Tuning a minibinder against a peptidase C39 domain

The target is a peptidase C39 domain-containing protein from the Bacteroidota/Chlorobiota group: MTFYRQETKFTCGPASIRNCLLAMGFNHSERKIRQLAGSHKVNGTDEKKLVRALRCLGFDYKEIYNRTDAAFKQRVIYNLKKGNQLIILTDHEDHWISVVDYEHRHLKVIDPQEKRVKKSLTPKELAKWCLNFNKHTRETYYYGIIILNPNPVNN

The starting design is a 64-residue minibinder: NEETRRADQALERYVFDRLGEAEASPDGPEIYREIISFLRRVARRDPDGEGASLLAFVEELERQ

Computed backbone of the complex, before any changes:
Amino acid sequence: MTFYRQETKFTCGPASIRNCLLAMGFNHSERKIRQLAGSHKVNGTDEKKLVRALRCLGFDYKEIYNRTDAAFKQRVIYNLKKGNQLIILTDHEDHWISVVDYEHRHLKVIDPQEKRVKKSLTPKELAKWCLNFNKHTRETYYYGIIILNPNPVNN
Amino acid sequence: NEETRRADQALERYVFDRLGEAEASPDGPEIYREIISFLRRVARRDPDGEGASLLAFVEELERQ
């Protein structure tokens, strides 16, 4: 399965959605996702435009907002085990990545800004990378969007 | 439906917020037992729902 780099320096959000959808077997271009988000400028913190694109494509979603690394890590693992996919806000609110699998205590992460987009990280490593700071509340936090798989992994 | 989805999301958020508190607290084992007791009641009323999925996950986590 091939995952994609972001097509511009500003499209990490749409690219991260694209890669989650690919992992679930749905192929949509970054351009289509960007257009559905309805923005000429999509920066790393514009989650409302990203969920708009998901709704337009017919995907349900959940939002992650957690203040502790324990809550964040376990919620990521729980959702991956259910077959859901996640995009996570990282790099001090500037960047989006995809988390698409959990196997052997490692997360498959797709970072669309890298030449080699695939990464294998422990949950601890992901939490360290994805800790954000809200300068208005002066608090650290984790934020992400869980994309619900229309064909859940239940046996 | 939309109301069910919102309820499931709220339940999930509650459970994981409580798990975060358990890890940070000397009362962690008690908090785990409270979460499991609560989820057993939810799962009894809806055995195929989100509460049942969360219960299975939290019970597995407690065994670790």
């Amino acid at each position: 399965m091939t995952f994609y780099r972001q097509e511009t320096k500003f499209t990490c959000g749409p690219a991260s959605i694209r890669n989650c959808l690919l992992a679930m077997g749905f192929n949509h271009s970054e351009r289509k996702i960007r257009q559905l988000a309805g923005s000429h400028k999509v920066n790393g913190t514009d989650e409302k435009k990203l969920v708009r694109a998901l709704r337009c494509l017919g995907f349900d979603y959940k939002e992650i907002y957690n203040r502790t690394d324990a809550a964040f890590k376990q919620r990521v693992i729980y959702n991956l085990k259910k077959g859901n996919q996640l995009i996570i806000l990282t790099d001090h609110e500037d960047h989006w990545i995809s988390v698409v699998d959990y196997e052997h205590r490692h997360l498959k992460v797709i970072d669309p800004q890298e030449k080699r987009v695939k990464k294998s990280l422990t949950p601890k490593e992901l939490a360290k990378w994805c800790l954000n700071f809200n300068k208005h509340t002066r608090e650290t936090y984790y934020y992400g969007i869980i994309i619900l798989n229309p064909n859940p992994v239940n046996n | 439906n939309e109301e069910t989805r919102r309820a499931d999301q709220a339940l999930e958020r509650y459970v994981f917020d409580r798990l975060g508190e358990a890890e940070a607290s000397p009362d962690g084992p008690e908090i785990y037992r409270e979460i499991i007791s609560f989820l057993r009641r939810v799962a009894r009323r809806d055995p195929d729902g989100e509460g049942a999925s969360l219960l299975a996950f939290v019970e597995e986590l407690e065994r670790q």

The site combines a target strand, Y61 to N66, with a helical stretch from A70 to K82. It offers exposed backbone, an aromatic ring at Y78, and positive charges at K62, R75, K81 and K82. The binder meets it with helices 1 and 3. Nothing here has been assayed: all structures and effects on binding are a model's predictions.

All mutations are in the binder, and target residues are labelled as such. Each step is compared with the working design, the best one so far.

1. Q: What does Y14E do on helix 1?

A: It ranks about the same and is not kept. Neither tyrosine nor glutamate makes lasting contact with the target here. Elsewhere, binder Q9 loses its hydrogen bond to the target E63 backbone and binder E50 stops resting against target Y78, at no evident cost.

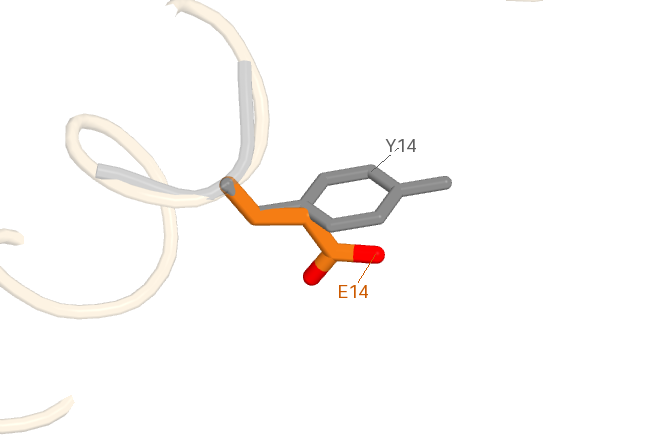
Y14E, with the old side chain gray and the new one orange; target residues, blue in close-ups, are too distant to appear. Each close-up shows one of several predicted models, with close polar atoms joined by dashes; the text goes by what most predictions agree on, which may be fewer bonds.

2. Q: How do Q9D, F16M and G20M fare together on helix 1?

A: They bring a large predicted loss and are dropped. Binder Q9 had reached the target E63 backbone, F16 had lain against target Q74, R75 and Y78, and G20 had grazed target T68, A70 and A71. The variant cannot be placed reliably, so shorter reach at 9, a missing ring at 16 and crowding at 20 are only possible causes.

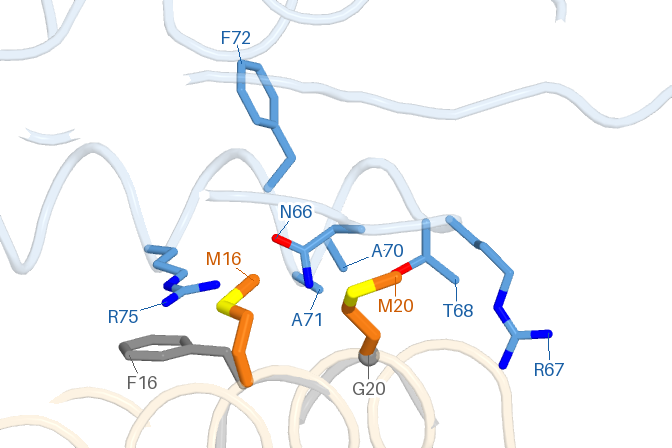
F16M and G20M overlaid on the earlier pose, near target T68, A70, A71 and R75.

3. Q: What about R13Q, Y14E and E23M on the same helix?

A: This variant ranks higher and becomes the working design. Where arginine only brushed target Y65 and R75, binder Q13 hydrogen-bonds to the Y65 backbone and to R75, and lies against the latter. Removing a positive charge beside R75 may also help. Binder M23 keeps the contact with target A70 and adds Q74. Y14E was neutral alone, which points to the other mutations without separating them.

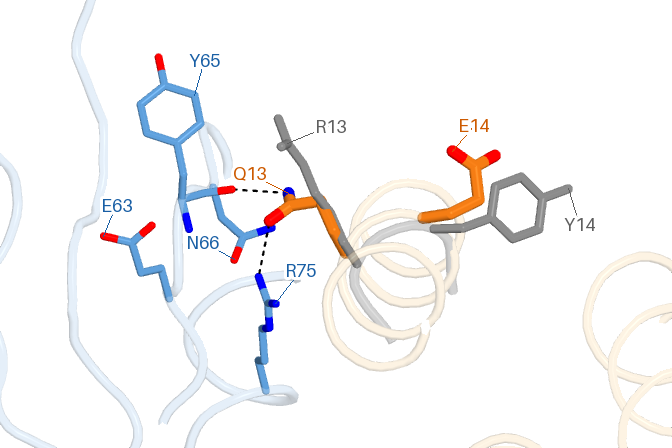
R13Q and Y14E, with target E63, Y65, N66 and R75.

4. Q: What follows from Q9H and D17L on helix 1, with E50F on helix 3?

A: The set ranks far lower and is discarded. Binder Q9 and D17 had hydrogen-bonded to the target strand, while E50 had formed salt bridges with target K62 and K82 and a hydrogen bond with Y78. Leucine and phenylalanine side chains cannot supply such polar links, a plausible cause, though no trustworthy pose emerges.

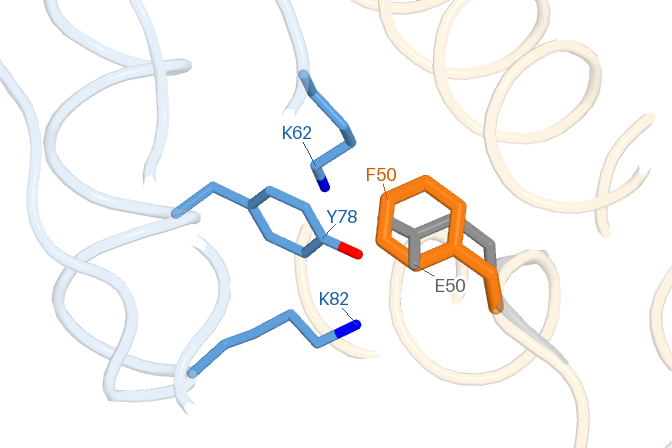
E50F overlaid on the earlier pose, beside target K62, Y78 and K82.

5. Q: Where do F16E, E50D and L61R leave the design?

A: They are computed to be strongly unfavorable and are not kept. Binder F16 and L61, both against target Q74, trade hydrophobic surface for charge. Aspartate at 50 stays negative but may be too short to span target K62 and K82. With the binding position uncertain, these remain inferences.

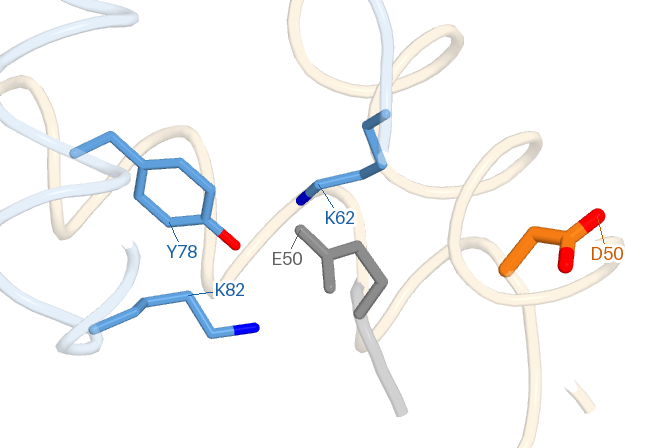
E50D superimposed on the earlier pose, with target K62, Y78 and K82.

6. Q: What happens with D17E alone on helix 1?

A: The predicted loss is large, so D17 stays. The aspartate hydrogen-bonds to target N66, whereas glutamate finds no steady partner. The binder also shifts, and its R5, Q9 and E12 lose their packing against target Y61, E63 and K62, respectively. Since the charge is unchanged, side-chain length seems to be what matters.

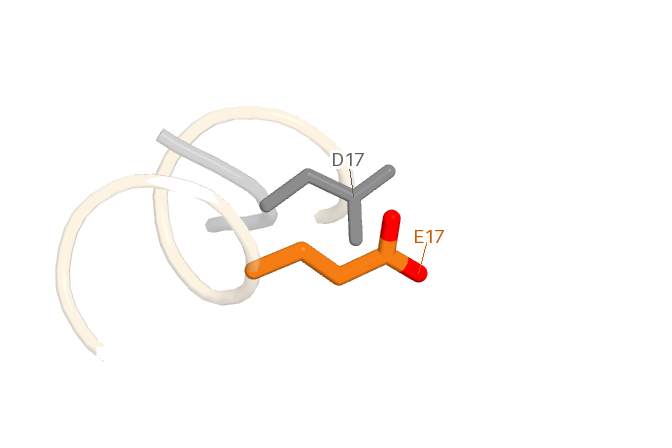
D17E with the old binder overlaid on the new pose, and no target residue near enough to draw.

7. Q: How does the combination F16Y, E50Q and L54R rank?

A: Far lower, and it is set aside. All of the original residues touch target Y78. The mutations add a hydroxyl at 16, remove the charge that paired with target K62 and K82, and put arginine near an already positive surface. Any could be responsible, as the model offers no dependable arrangement to inspect.

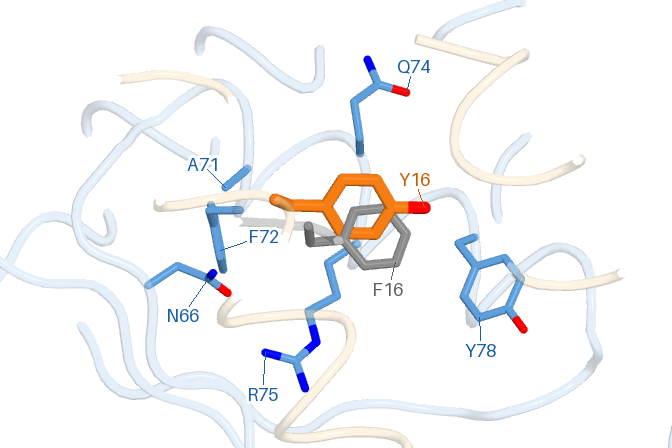
F16Y overlaid on the earlier pose, near target A71, Q74, R75 and Y78.

8. Q: What is the effect of Y32F on helix 2?

A: It is computed to be highly unfavorable, and Y32 is retained. This tyrosine has no persistent target contact, yet without its hydroxyl the binder cannot be confidently placed. The interface contacts do not explain the result.

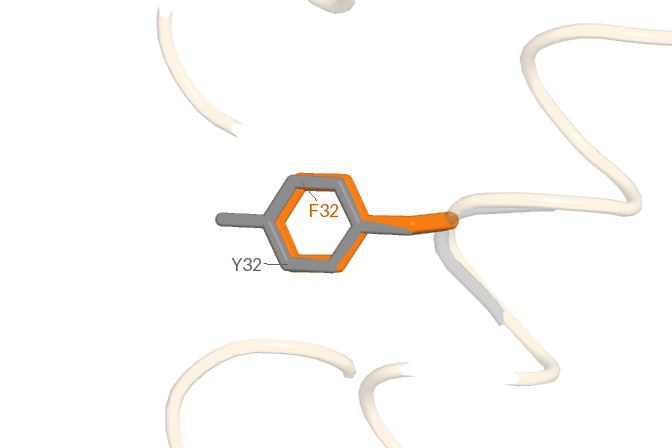
Y32F superimposed on the earlier pose, with no target residue within drawing range.

9. Q: What comes of Q13N, M23E and E50V?

A: A large predicted loss, so none is carried forward. Binder N13 keeps the hydrogen bonds to target Y65 and R75 and adds a backbone hydrogen bond with N66, while binder E23 touches only target A70. Valine at 50 gives up the salt bridges and hydrogen bond, merely skimming target K62 and Y78. Binder S53 gains a hydrogen bond to target Y78, but binder E12 loses its packing against target R75 and Y78 and its bond to N79. The thinner network around 12 and 50 may outweigh the additions.

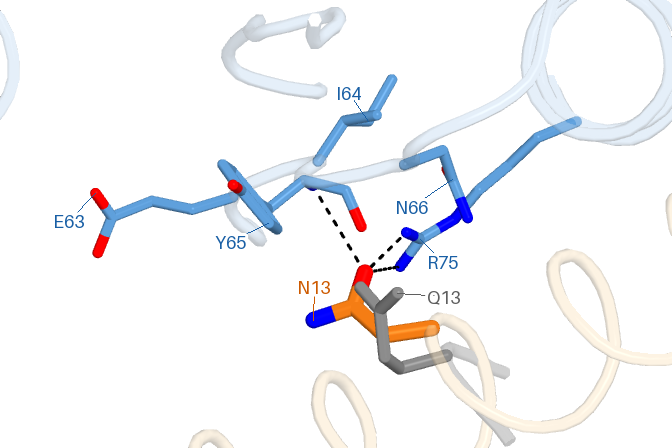
Q13N, with target E63, I64, Y65, N66 and R75.

10. Q: How does F57V fare on helix 3?

A: It ranks much lower, and F57 stays. The phenylalanine spreads across target Q74, I77 and Y78, while the smaller valine reaches only Y78. Binder S53 also stops packing against target K82. Being hydrophobic is apparently not enough here without the size to cover the patch.

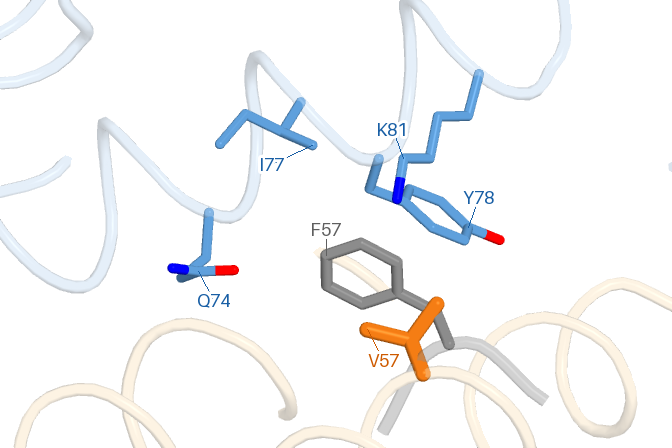
F57V, with target Q74, I77, Y78 and K81.

11. Q: What do T4S, Q13D and L54A do together?

A: They produce a large predicted loss and are dropped. Binder T4 has no regular partner on the target, but Q13 bonds to the target Y65 backbone and R75, and L54 leans on target Y78. Aspartate lacks glutamine's hydrogen-bond donor and alanine lacks leucine's bulk. Either might matter, though the new pose is too uncertain to tell.

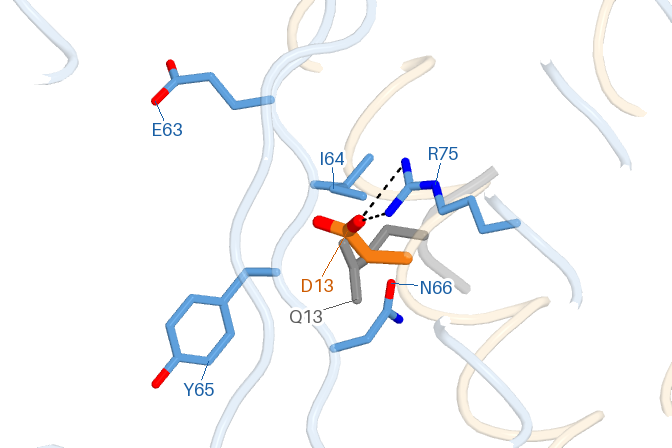
Q13D, with target E63, I64, Y65, N66 and R75.

12. Q: And S53D on helix 3?

A: It is computed to be favorable and joins the working design. Aspartate keeps serine's packing against target Y78 and K82 and adds a salt bridge to K82. That charge pair is the likely source of the gain, which comes even though binder Q9 loses contact with target K62.

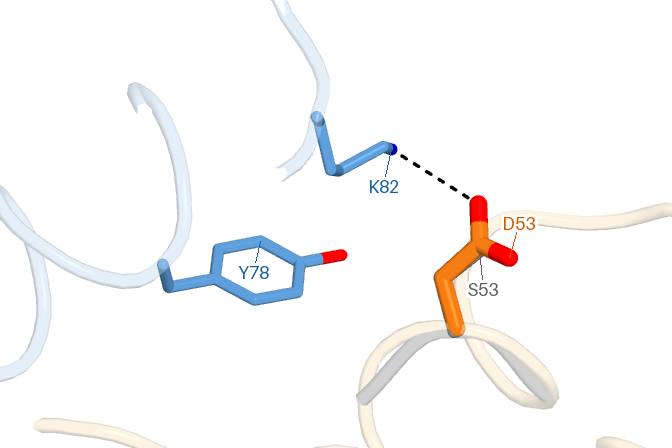
S53D, with target Y78 and K82.

13. Q: What does R33A change on helix 2?

A: The ranking is essentially level, and the mutation is not adopted. Neither arginine nor alanine engages the target steadily. Binder Q9 regains its contact with target K62, without apparent benefit.

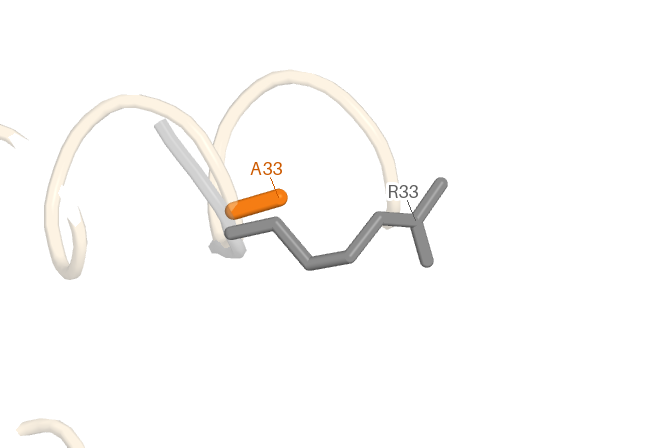
R33A, with no target residue close enough to show.

14. Q: What if R33A comes with S37A on helix 2 and D48Q in a loop?

A: The predicted effect is neutral, so the working design stands. None of these positions holds a target contact before or after, which may be why they tolerate the substitutions.

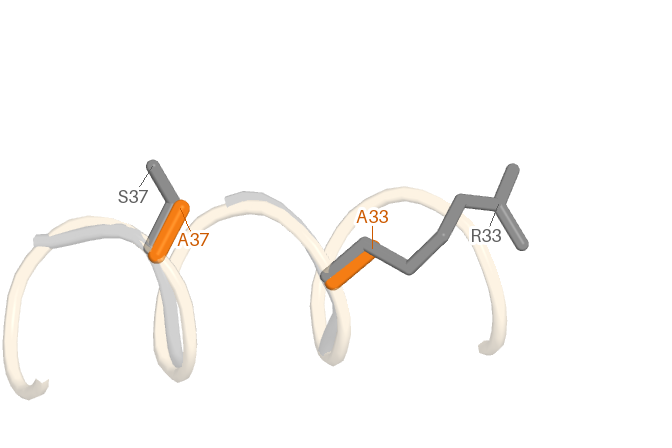
R33A and S37A, with no target residue in drawing range.

15. Q: How do Q9M, E12V and E50V turn out?

A: They rank far lower and are left behind. Binder E12 had formed salt bridges with target K62 and R75, E50 with target K62 and K82, and Q9 had bonded to the target E63 backbone. Nonpolar side chains can do none of this, which probably explains why no convincing complex is predicted.

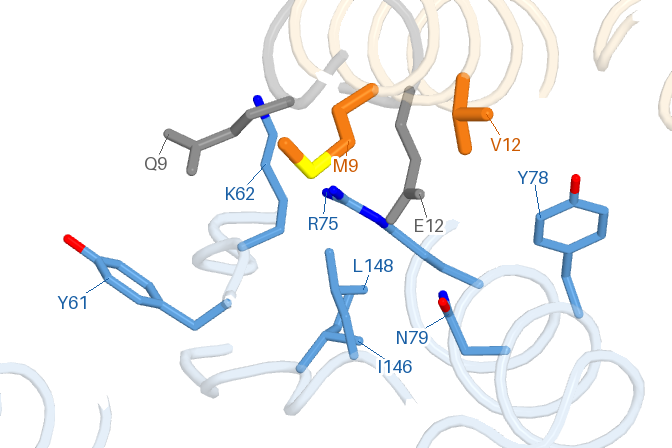
E12V and Q9M, with target Y61, K62, R75, Y78 and N79.

16. Q: What results from Q13D, D53S and L54I?

A: A predicted loss, so they are not kept. Binder D13 gains a salt bridge with target R75 but gives up the bond to the Y65 backbone. Binder S53 has a hydrogen bond to target K82 in place of a salt bridge, and binder I54 still touches target Y78. Undoing step 12 likely contributes, though the individual shares are unknown.

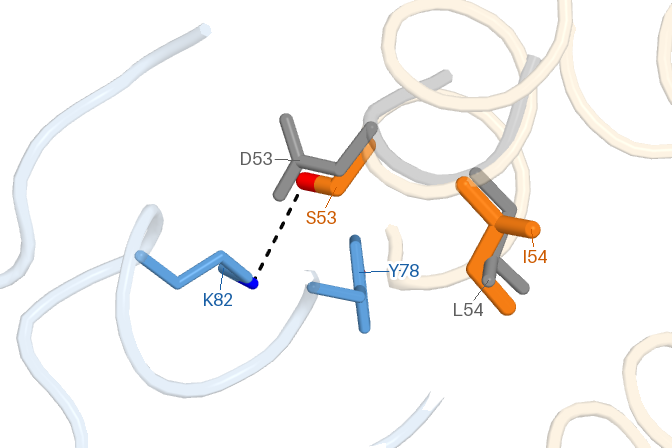
D53S and L54I, with target Y78 and K82.

The best design, from step 12, carries R13Q, Y14E, E23M and S53D. It ranks far higher than the start, and its interface is predicted with confidence.

Its sequence is: NEETRRADQALEQEVFDRLGEAMASPDGPEIYREIISFLRRVARRDPDGEGADLLAFVEELERQ

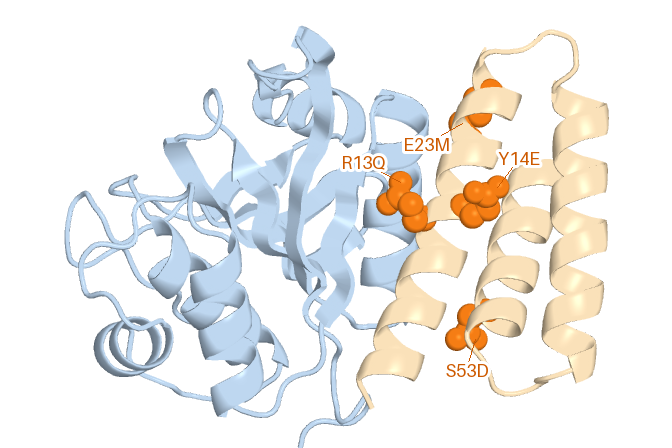
The final complex, with the target pale blue, the binder pale orange and the mutated side chains as orange spheres.

The predictions favor a binder that answers the target's positive charges with acids: E12 for target K62 and R75, E50 for target K62 and K82, and D53 for target K82. Along the strand they favor polar side chains of suitable length, with Q9 and Q13 bonding to the target backbone and a short aspartate at 17 meeting target N66.

On the target helix, around A70, Q74, I77 and Y78, they favor sizeable hydrophobic residues: binder F16, M23, L54, F57 and L61. Single mutations support D17, D53 and F57 most directly, while the rest rely on contacts and grouped mutations.

The predictions argue against lengthening D17, shrinking F57, swapping interface acids for nonpolar residues or putting charges into the hydrophobic patch. They also favor keeping binder Y32, a reminder that a residue can matter without steadily touching the target.